Mutating a minibinder against an MmyB-like ligand binding domain

A lone glutamate is the only charged residue on the strands that form the floor of this binding site. The target is an MmyB-like transcription regulator ligand binding domain-containing protein from Actinomycetes, and the binder is a three-helix minibinder of 63 residues. All structures and binding effects described here are computed, and none is measured.

Target sequence: MLILDAMTGSSAVVQNGRLDILAANRLGYARYSEIFAAPPANHARFVFLDPRAHDFYPDWQRAANDTAAILRAEAGGDPYDRALCNLVGELSTRSEDFRVRWAEHNVHQHRTGVKQFRHPVVGLLELSFEAMELTADSGLSPMAYSAEPASPSQESLELLASWAATVEREQDENGSVDAAFSLLDRPET

Starting binder sequence: SKLSSSERKRIFINLQLRLIKPVVEEFKDDDGVSKEEIIEIILMILSMNPDELAEFARRFSSR

That glutamate, target E130, lies under binder helix 1, which runs from target P149 toward L134 and D137. Binder helix 2 covers a nonpolar patch around target A12 and V14. Binder helix 3, with parts of the other two, rests against the target's C-terminal helix, S176 to D185. Every mutation below is in the binder, and each mutant is built from and compared with the running best, initially the starting design.

Mutant 1. L17->K with V33->I is predicted to be harmless but brings no gain, so the running best stays. In helix 1, L17 lies against target E130, A131, M132 and P142. Lysine keeps the M132 contact and forms a salt bridge with E130, while binder N14 loses its hydrogen bond to that glutamate. The loop isoleucine fits more closely against target L183 and R186 than valine does. Gains and losses plausibly cancel.

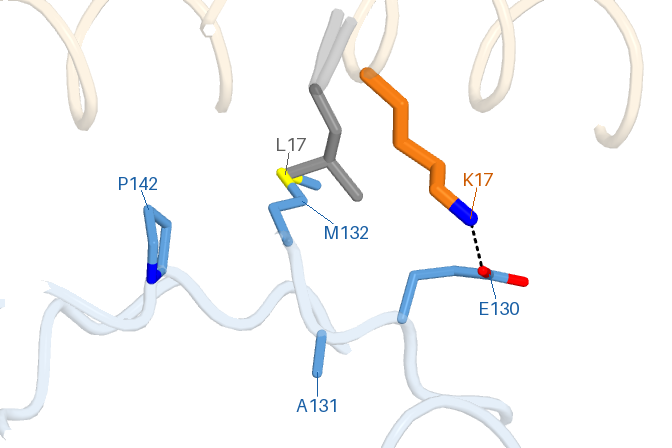
L17->K beside target E130, A131, M132 and P142, with the old side chain gray, the new one orange and target residues blue. The close-ups each come from a single predicted structure, whose polar contacts are dashed; only those that persist from model to model count as bonds in the text.

Mutant 2. K21->E, E25->M and F56->E together rank about level with the running best and are not kept. Position 21 trades a salt bridge with target D137 for hydrogen bonds to T135 and the A136 backbone, and methionine at 25 removes a negative charge near D137. In helix 3, glutamate gives up the phenylalanine's hold on target A180, F181 and L184, and the binder shifts. The improvements along helix 1 may offset this loss.

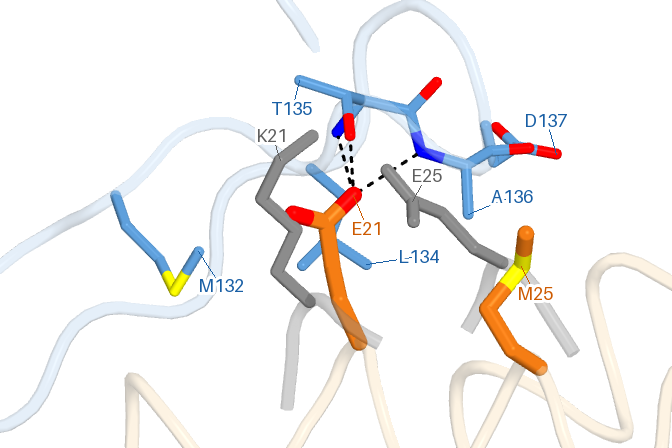
K21->E and E25->M near target M132, L134, T135, A136 and D137.

Mutant 3. R10->E, F27->M and L43->Y rank far lower. The mutant cannot be placed reliably on the target, so only the old contacts offer clues. Binder R10 grazes target E130, F27 rests on target L183 and L184, and L43 nestles among target A12, V13, V14, A23 and A24. Tyrosine may be too large and polar for that patch, though a new acid near E130 could also contribute.

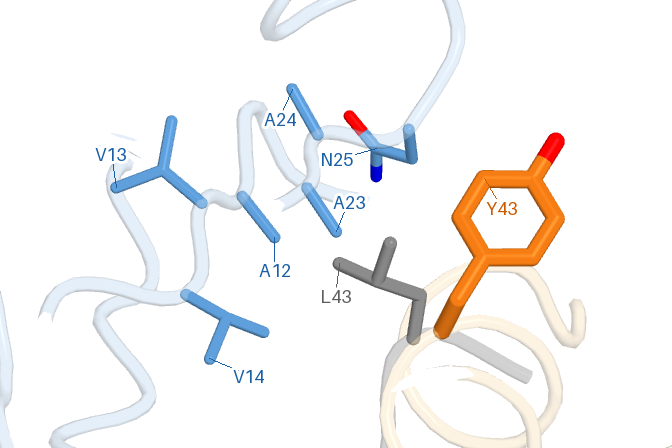
L43->Y with target A12, V13, V14, A23, A24 and N25.

Mutant 4. The pair K9->H and R63->Y is expected to reduce affinity. Early in helix 1, lysine lies along target S146 and donates hydrogen bonds to Q154 and the A147 backbone, whereas histidine hardly reaches this surface. At the binder's C-terminus, tyrosine adds contact with target F181 and a hydrogen bond to the L184 backbone but forfeits the salt bridge with E188. Either polar loss could account for the decline.

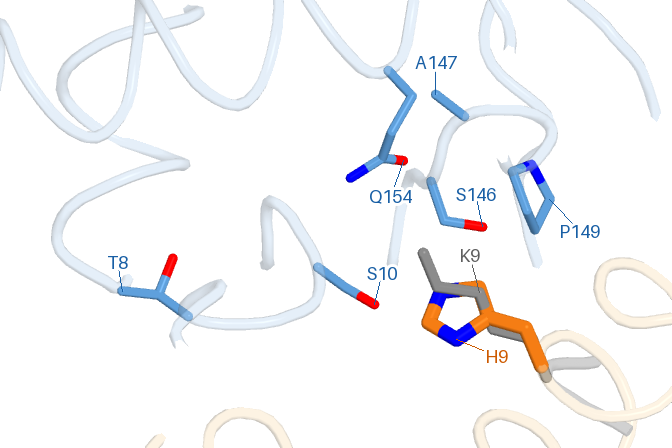
K9->H near target S10, S146, A147 and Q154.

Mutant 5. With E25->N and M48->Q, the design ranks worse. Asparagine removes the like charge near target D137, which in principle should help. However, M48, in the loop after helix 2, covers target V177 and F181, and glutamine only brushes F181. Putting an amide against this greasy surface is the likelier cost, although binder L17 also loses contact with target A131 and P142.

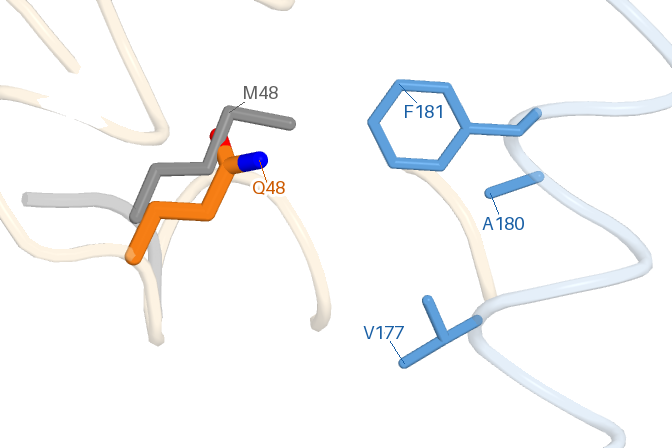
M48->Q beside target V177, A180 and F181.

Mutant 6. K9->Q with I42->S ranks higher, and both mutations enter the running best. Glutamine keeps the hydrogen bond to the target A147 backbone, bonds to S146 instead of Q154, and leans on P149. Its amide, both donor and acceptor, seems well suited to this polar strand end. In helix 2, serine lets go of target V14 but still touches P142. Binder I20 and I38 now reach target P142 and L140 respectively, perhaps because the smaller residue lets the helices settle. The credit cannot be divided between the two mutations.

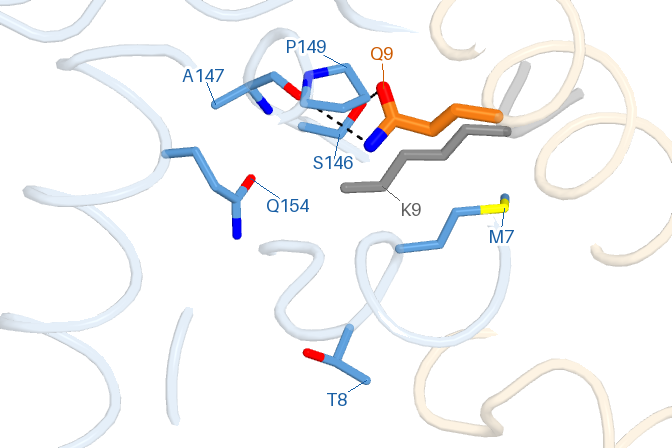
K9->Q among target S146, A147, P149 and Q154.

Mutant 7. N14->S and D30->H leave the ranking essentially unchanged and are dropped. Serine in helix 1 makes a hydrogen bond to target E130 just as asparagine does, suggesting that either small polar side chain serves. Loop position 30 has no lasting contact with the target before or after.

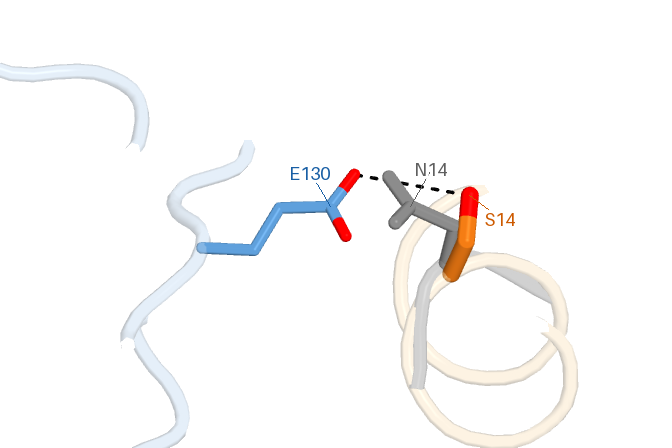
N14->S next to target E130.

Mutant 8. The combination of K35->Y, I39->F and E55->Q is predicted to be very harmful. No dependable model of the complex emerges. In the running best, K35 touches target L140, I39 fits against target V14 and L22, and E55 touches target V177. Two aromatic rings on the binding face of helix 2 may crowd the target's strands, but the lost charge in helix 3 cannot be ruled out.

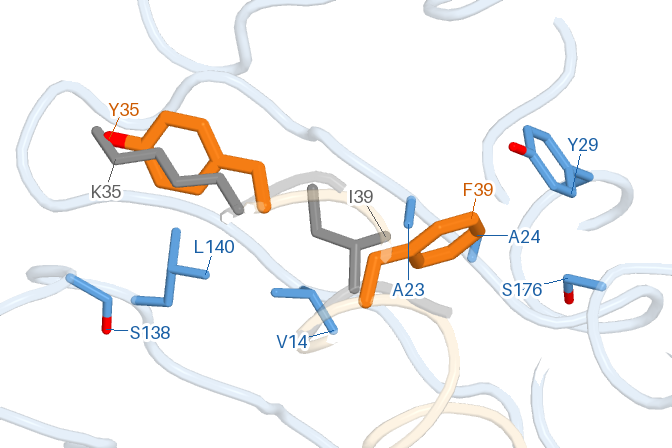
I39->F and K35->Y with target V14, A23, A24, Y29 and L140.

Mutant 9. S42->N, L43->W and E55->V rank far worse, and the binding arrangement becomes uncertain. Beforehand, binder S42 sits against target P142, L43 fills the patch around target V14 and A23, and E55 meets target V177. Enlarging two neighbors in helix 2, one of them to tryptophan, probably overfills a close fit, though the valine's effect is not separated.

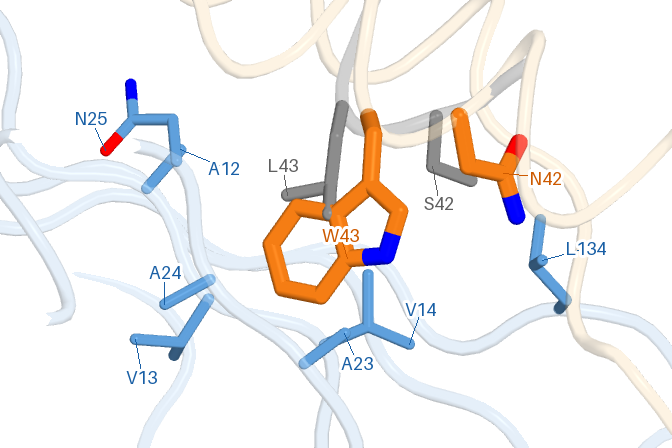
L43->W and S42->N, laid onto the earlier design's pose, near target A12, V13, V14, A23, A24 and L134.

Mutant 10. D30->K plus M44->L is expected to reduce affinity sharply. The loop lysine gains a hydrogen bond to the backbone of target L184. Leucine in helix 2 retains methionine's contacts with target A179 and A180 and adds S176, while binder N14 loses its bond to target E130. These contacts do not explain so large a fall. Branched leucine might fit the target helix less comfortably than flexible methionine.

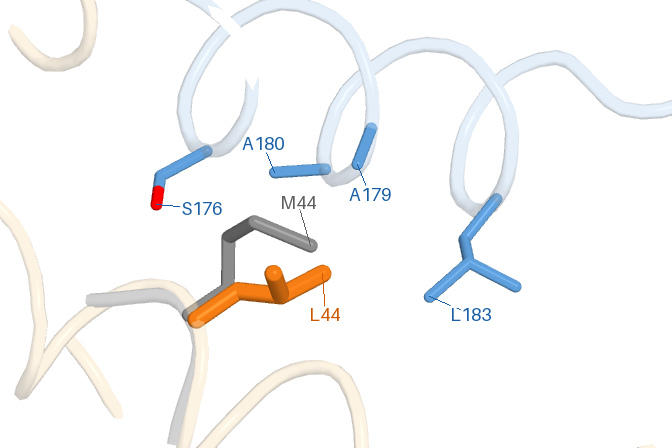
M44->L against target S176, A179, A180 and L183.

Mutant 11. E37->D, E40->D and E52->Q rank lower. In helix 2, aspartate at 37 preserves the salt bridge with target R186, but the shortened side chain at 40 nearly loses target L183. Glutamine in helix 3 keeps the hydrogen bond to target S176 and adds contact with V177. Reduced reach may matter, as may binder R10 leaving target E130, but the contacts give no clear cause.

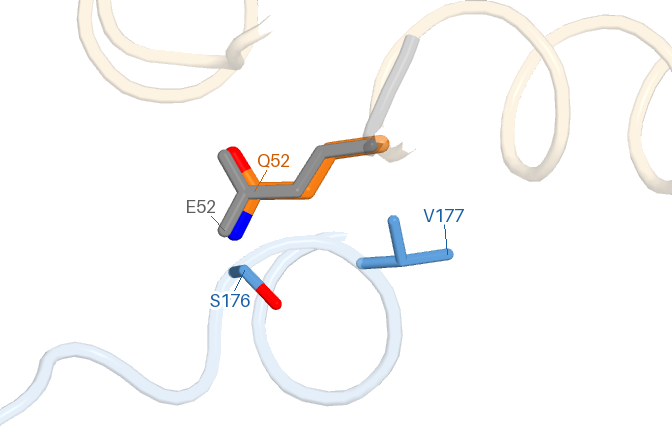
E52->Q beside target S176 and V177.

Mutant 12. Together, F27->L, I41->L and M44->L are predicted to be harmful. At the end of helix 1, leucine keeps target L184 but lacks the ring's contacts with L183 and R186. Binder L41 gains a firmer seat on target A180 and L183, and L44 again adds target S176. M44->L is shared with mutant 10, which makes it a suspect, although it is never tested alone.

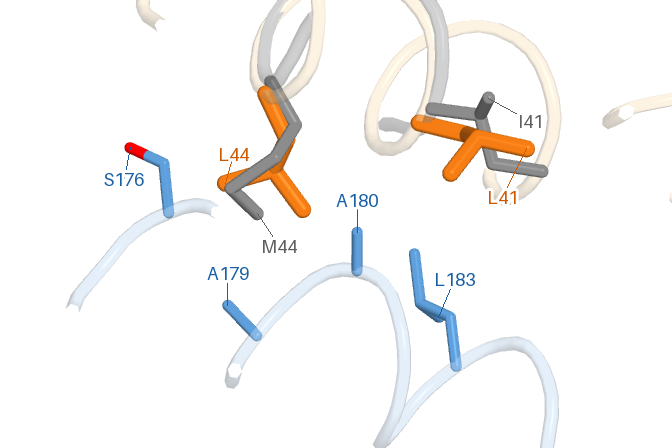
M44->L and I41->L along target S176, A179, A180 and L183.

Mutant 13. A design carrying L43->Y, E52->Q and F56->L ranks much worse. Its position on the target is too uncertain to read contacts from. The mutations alter the leucine on the target's V14 patch, the hydrogen bond partner of target S176, and the ring covering target V177, A180 and F181. As in mutants 3 and 9, an aromatic residue at 43 accompanies a collapse, strengthening the inference that space there is limited.

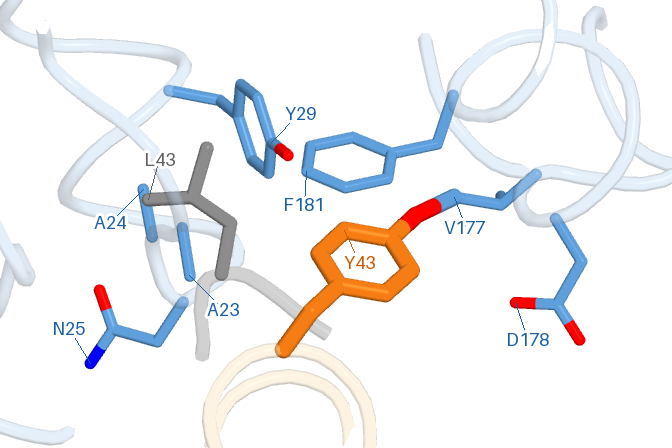
L43->Y with target A23, A24, N25, Y29, V177 and F181.

Mutant 14. R10->L, L17->F and S47->I are expected to reduce affinity greatly, and they yield no trustworthy complex. In the running best, R10 lies against target E130, L17 spans target E130 to M132 and P142, and S47 hydrogen bonds to target N25. Nonpolar side chains at 10 and 47 cannot satisfy those polar partners, and a rigid ring at 17 may not fit where leucine or flexible lysine can. Any of these could be responsible.

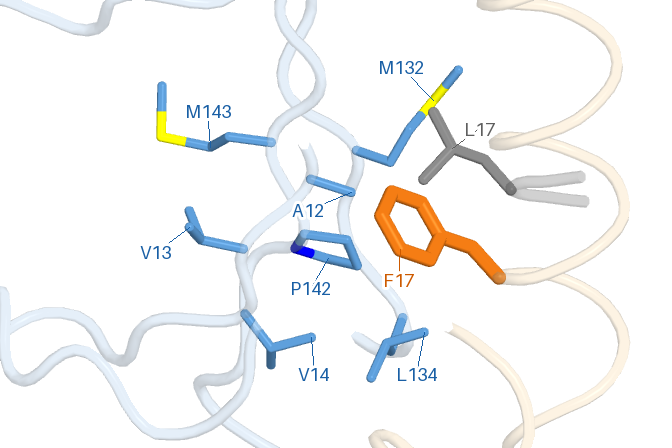
L17->F near target V14, M132, L134, P142 and M143.

Mutant 15. F27->L, K28->R and S47->D are predicted to be helpful, and all three are carried into the running best. In the loop after helix 1, lysine has no stable partner, whereas arginine forms a salt bridge with target D137. Aspartate at the end of helix 2 maintains the hydrogen bond to target N25. Leucine releases target R186 but holds L183 and L184, and binder V23 and I41 gain contacts on the same target helix. The new charge pair is an appealing explanation, though the gain belongs to the set.

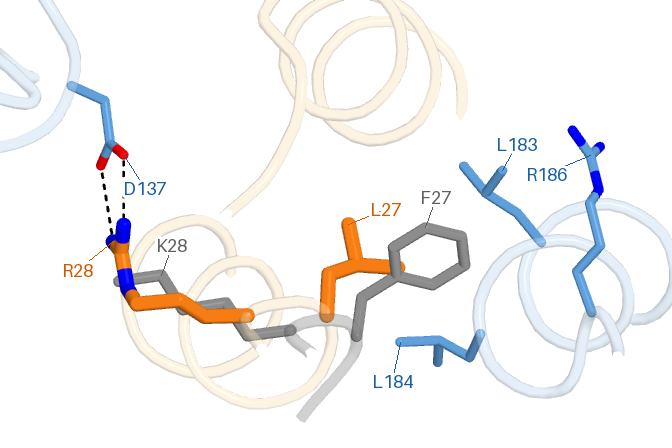
F27->L and K28->R with target D137, L183, L184 and R186.

Mutant 16. I20->V, D29->A and E55->Q rank far lower. In helix 1, isoleucine bridges target L134 and P142, while valine, one carbon smaller, reaches only L134. Glutamine at 55 loses target V177, and binder L27 slips off target L183. Alanine removes a like charge near target E188, but any relief is apparently outweighed by the looser packing.

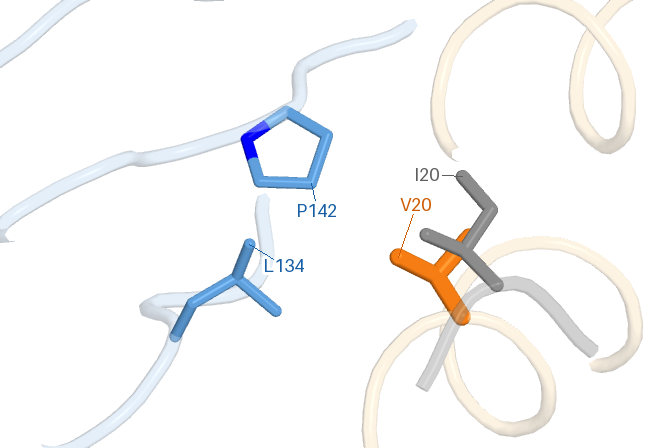
I20->V beside target L134 and P142.

Mutant 17. Combining Q9->E, I20->V and E55->K is predicted to be strongly harmful. Glutamate still touches target S146 but loses the hydrogen bond to it and the contact with P149, and binder S6 loses its bond to target E148. An acid may be unwelcome so near that acidic loop residue. Valine now only skims target L134 and P142, and lysine scarcely meets target V177. Positions 20 and 55 again change together, so their effects remain entangled.

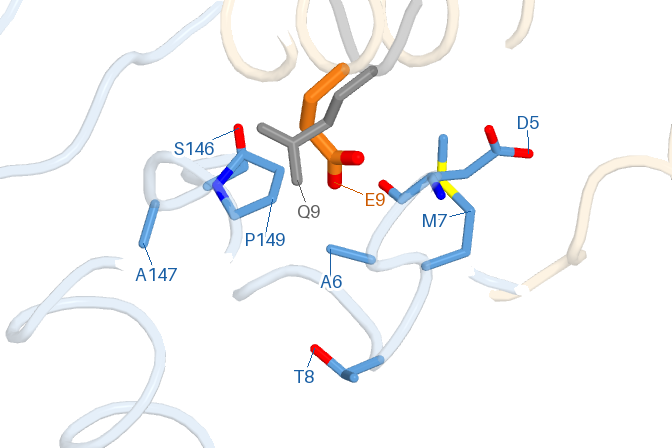
Q9->E near target D5, T8, S146, A147 and P149.

Mutant 18. L46->F with F56->L ranks worse. The new ring in helix 2 extends from target A12 to P142, M143 and A144, but leucine in helix 3 abandons target V177, A180, F181 and L184. The binder shifts, drawing its I20 and K21 away from target L134. Since mutant 2 loses F56 at no net cost, the missing ring may not be the whole explanation, and extra bulk at 46 could be displacing helix 1.

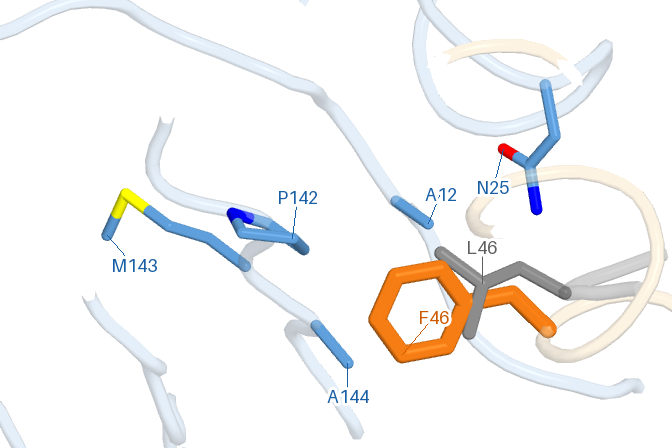
L46->F among target A12, N25, P142, M143 and A144.

The overall best is mutant 15, which carries K9->Q, F27->L, K28->R, I42->S and S47->D. It ranks far better than the starting design, and its interface is predicted with confidence.

Final binder sequence: SKLSSSERQRIFINLQLRLIKPVVEELRDDDGVSKEEIIEISLMILDMNPDELAEFARRFSSR

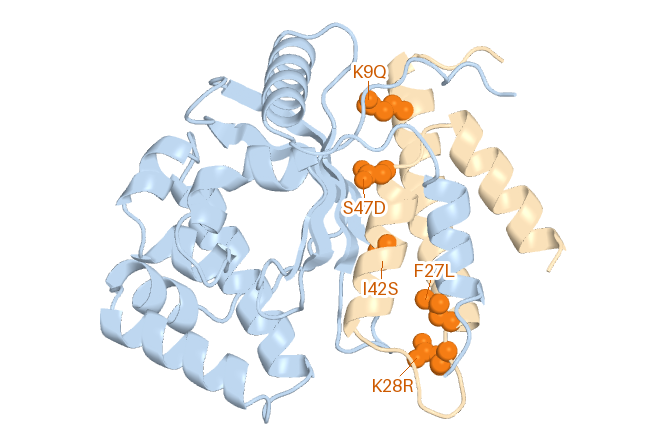
The whole final complex, with the target pale blue, the binder pale orange and side chains that differ from the start as orange spheres.

For this target, the predictions favor aliphatic side chains of moderate size over the strands. Binder L43, flanked by I39 and L46, covers the patch around target A12 and V14, while binder L17 and I20 cover target M132, L134 and P142, with a small serine nearby at 42. Against the target's C-terminal helix, they favor a nonpolar surface made of binder L27, I41, M44, M48 and F56, although one mutant does without that ring.

Around this core, the favored polar contacts are a neutral amide at binder position 9 for target S146, arginines at 10 and 28 for target E130 and D137, and a hydrogen bonding residue such as aspartate at 47 for target N25. The predictions most consistently disfavor aromatic residues at binder position 43. With less certainty, since every mutant combines mutations, they also argue against rings at 17, 39 and 46, valine at 20, leucine at 44, a polar residue at 48, and replacing the glutamate at 55.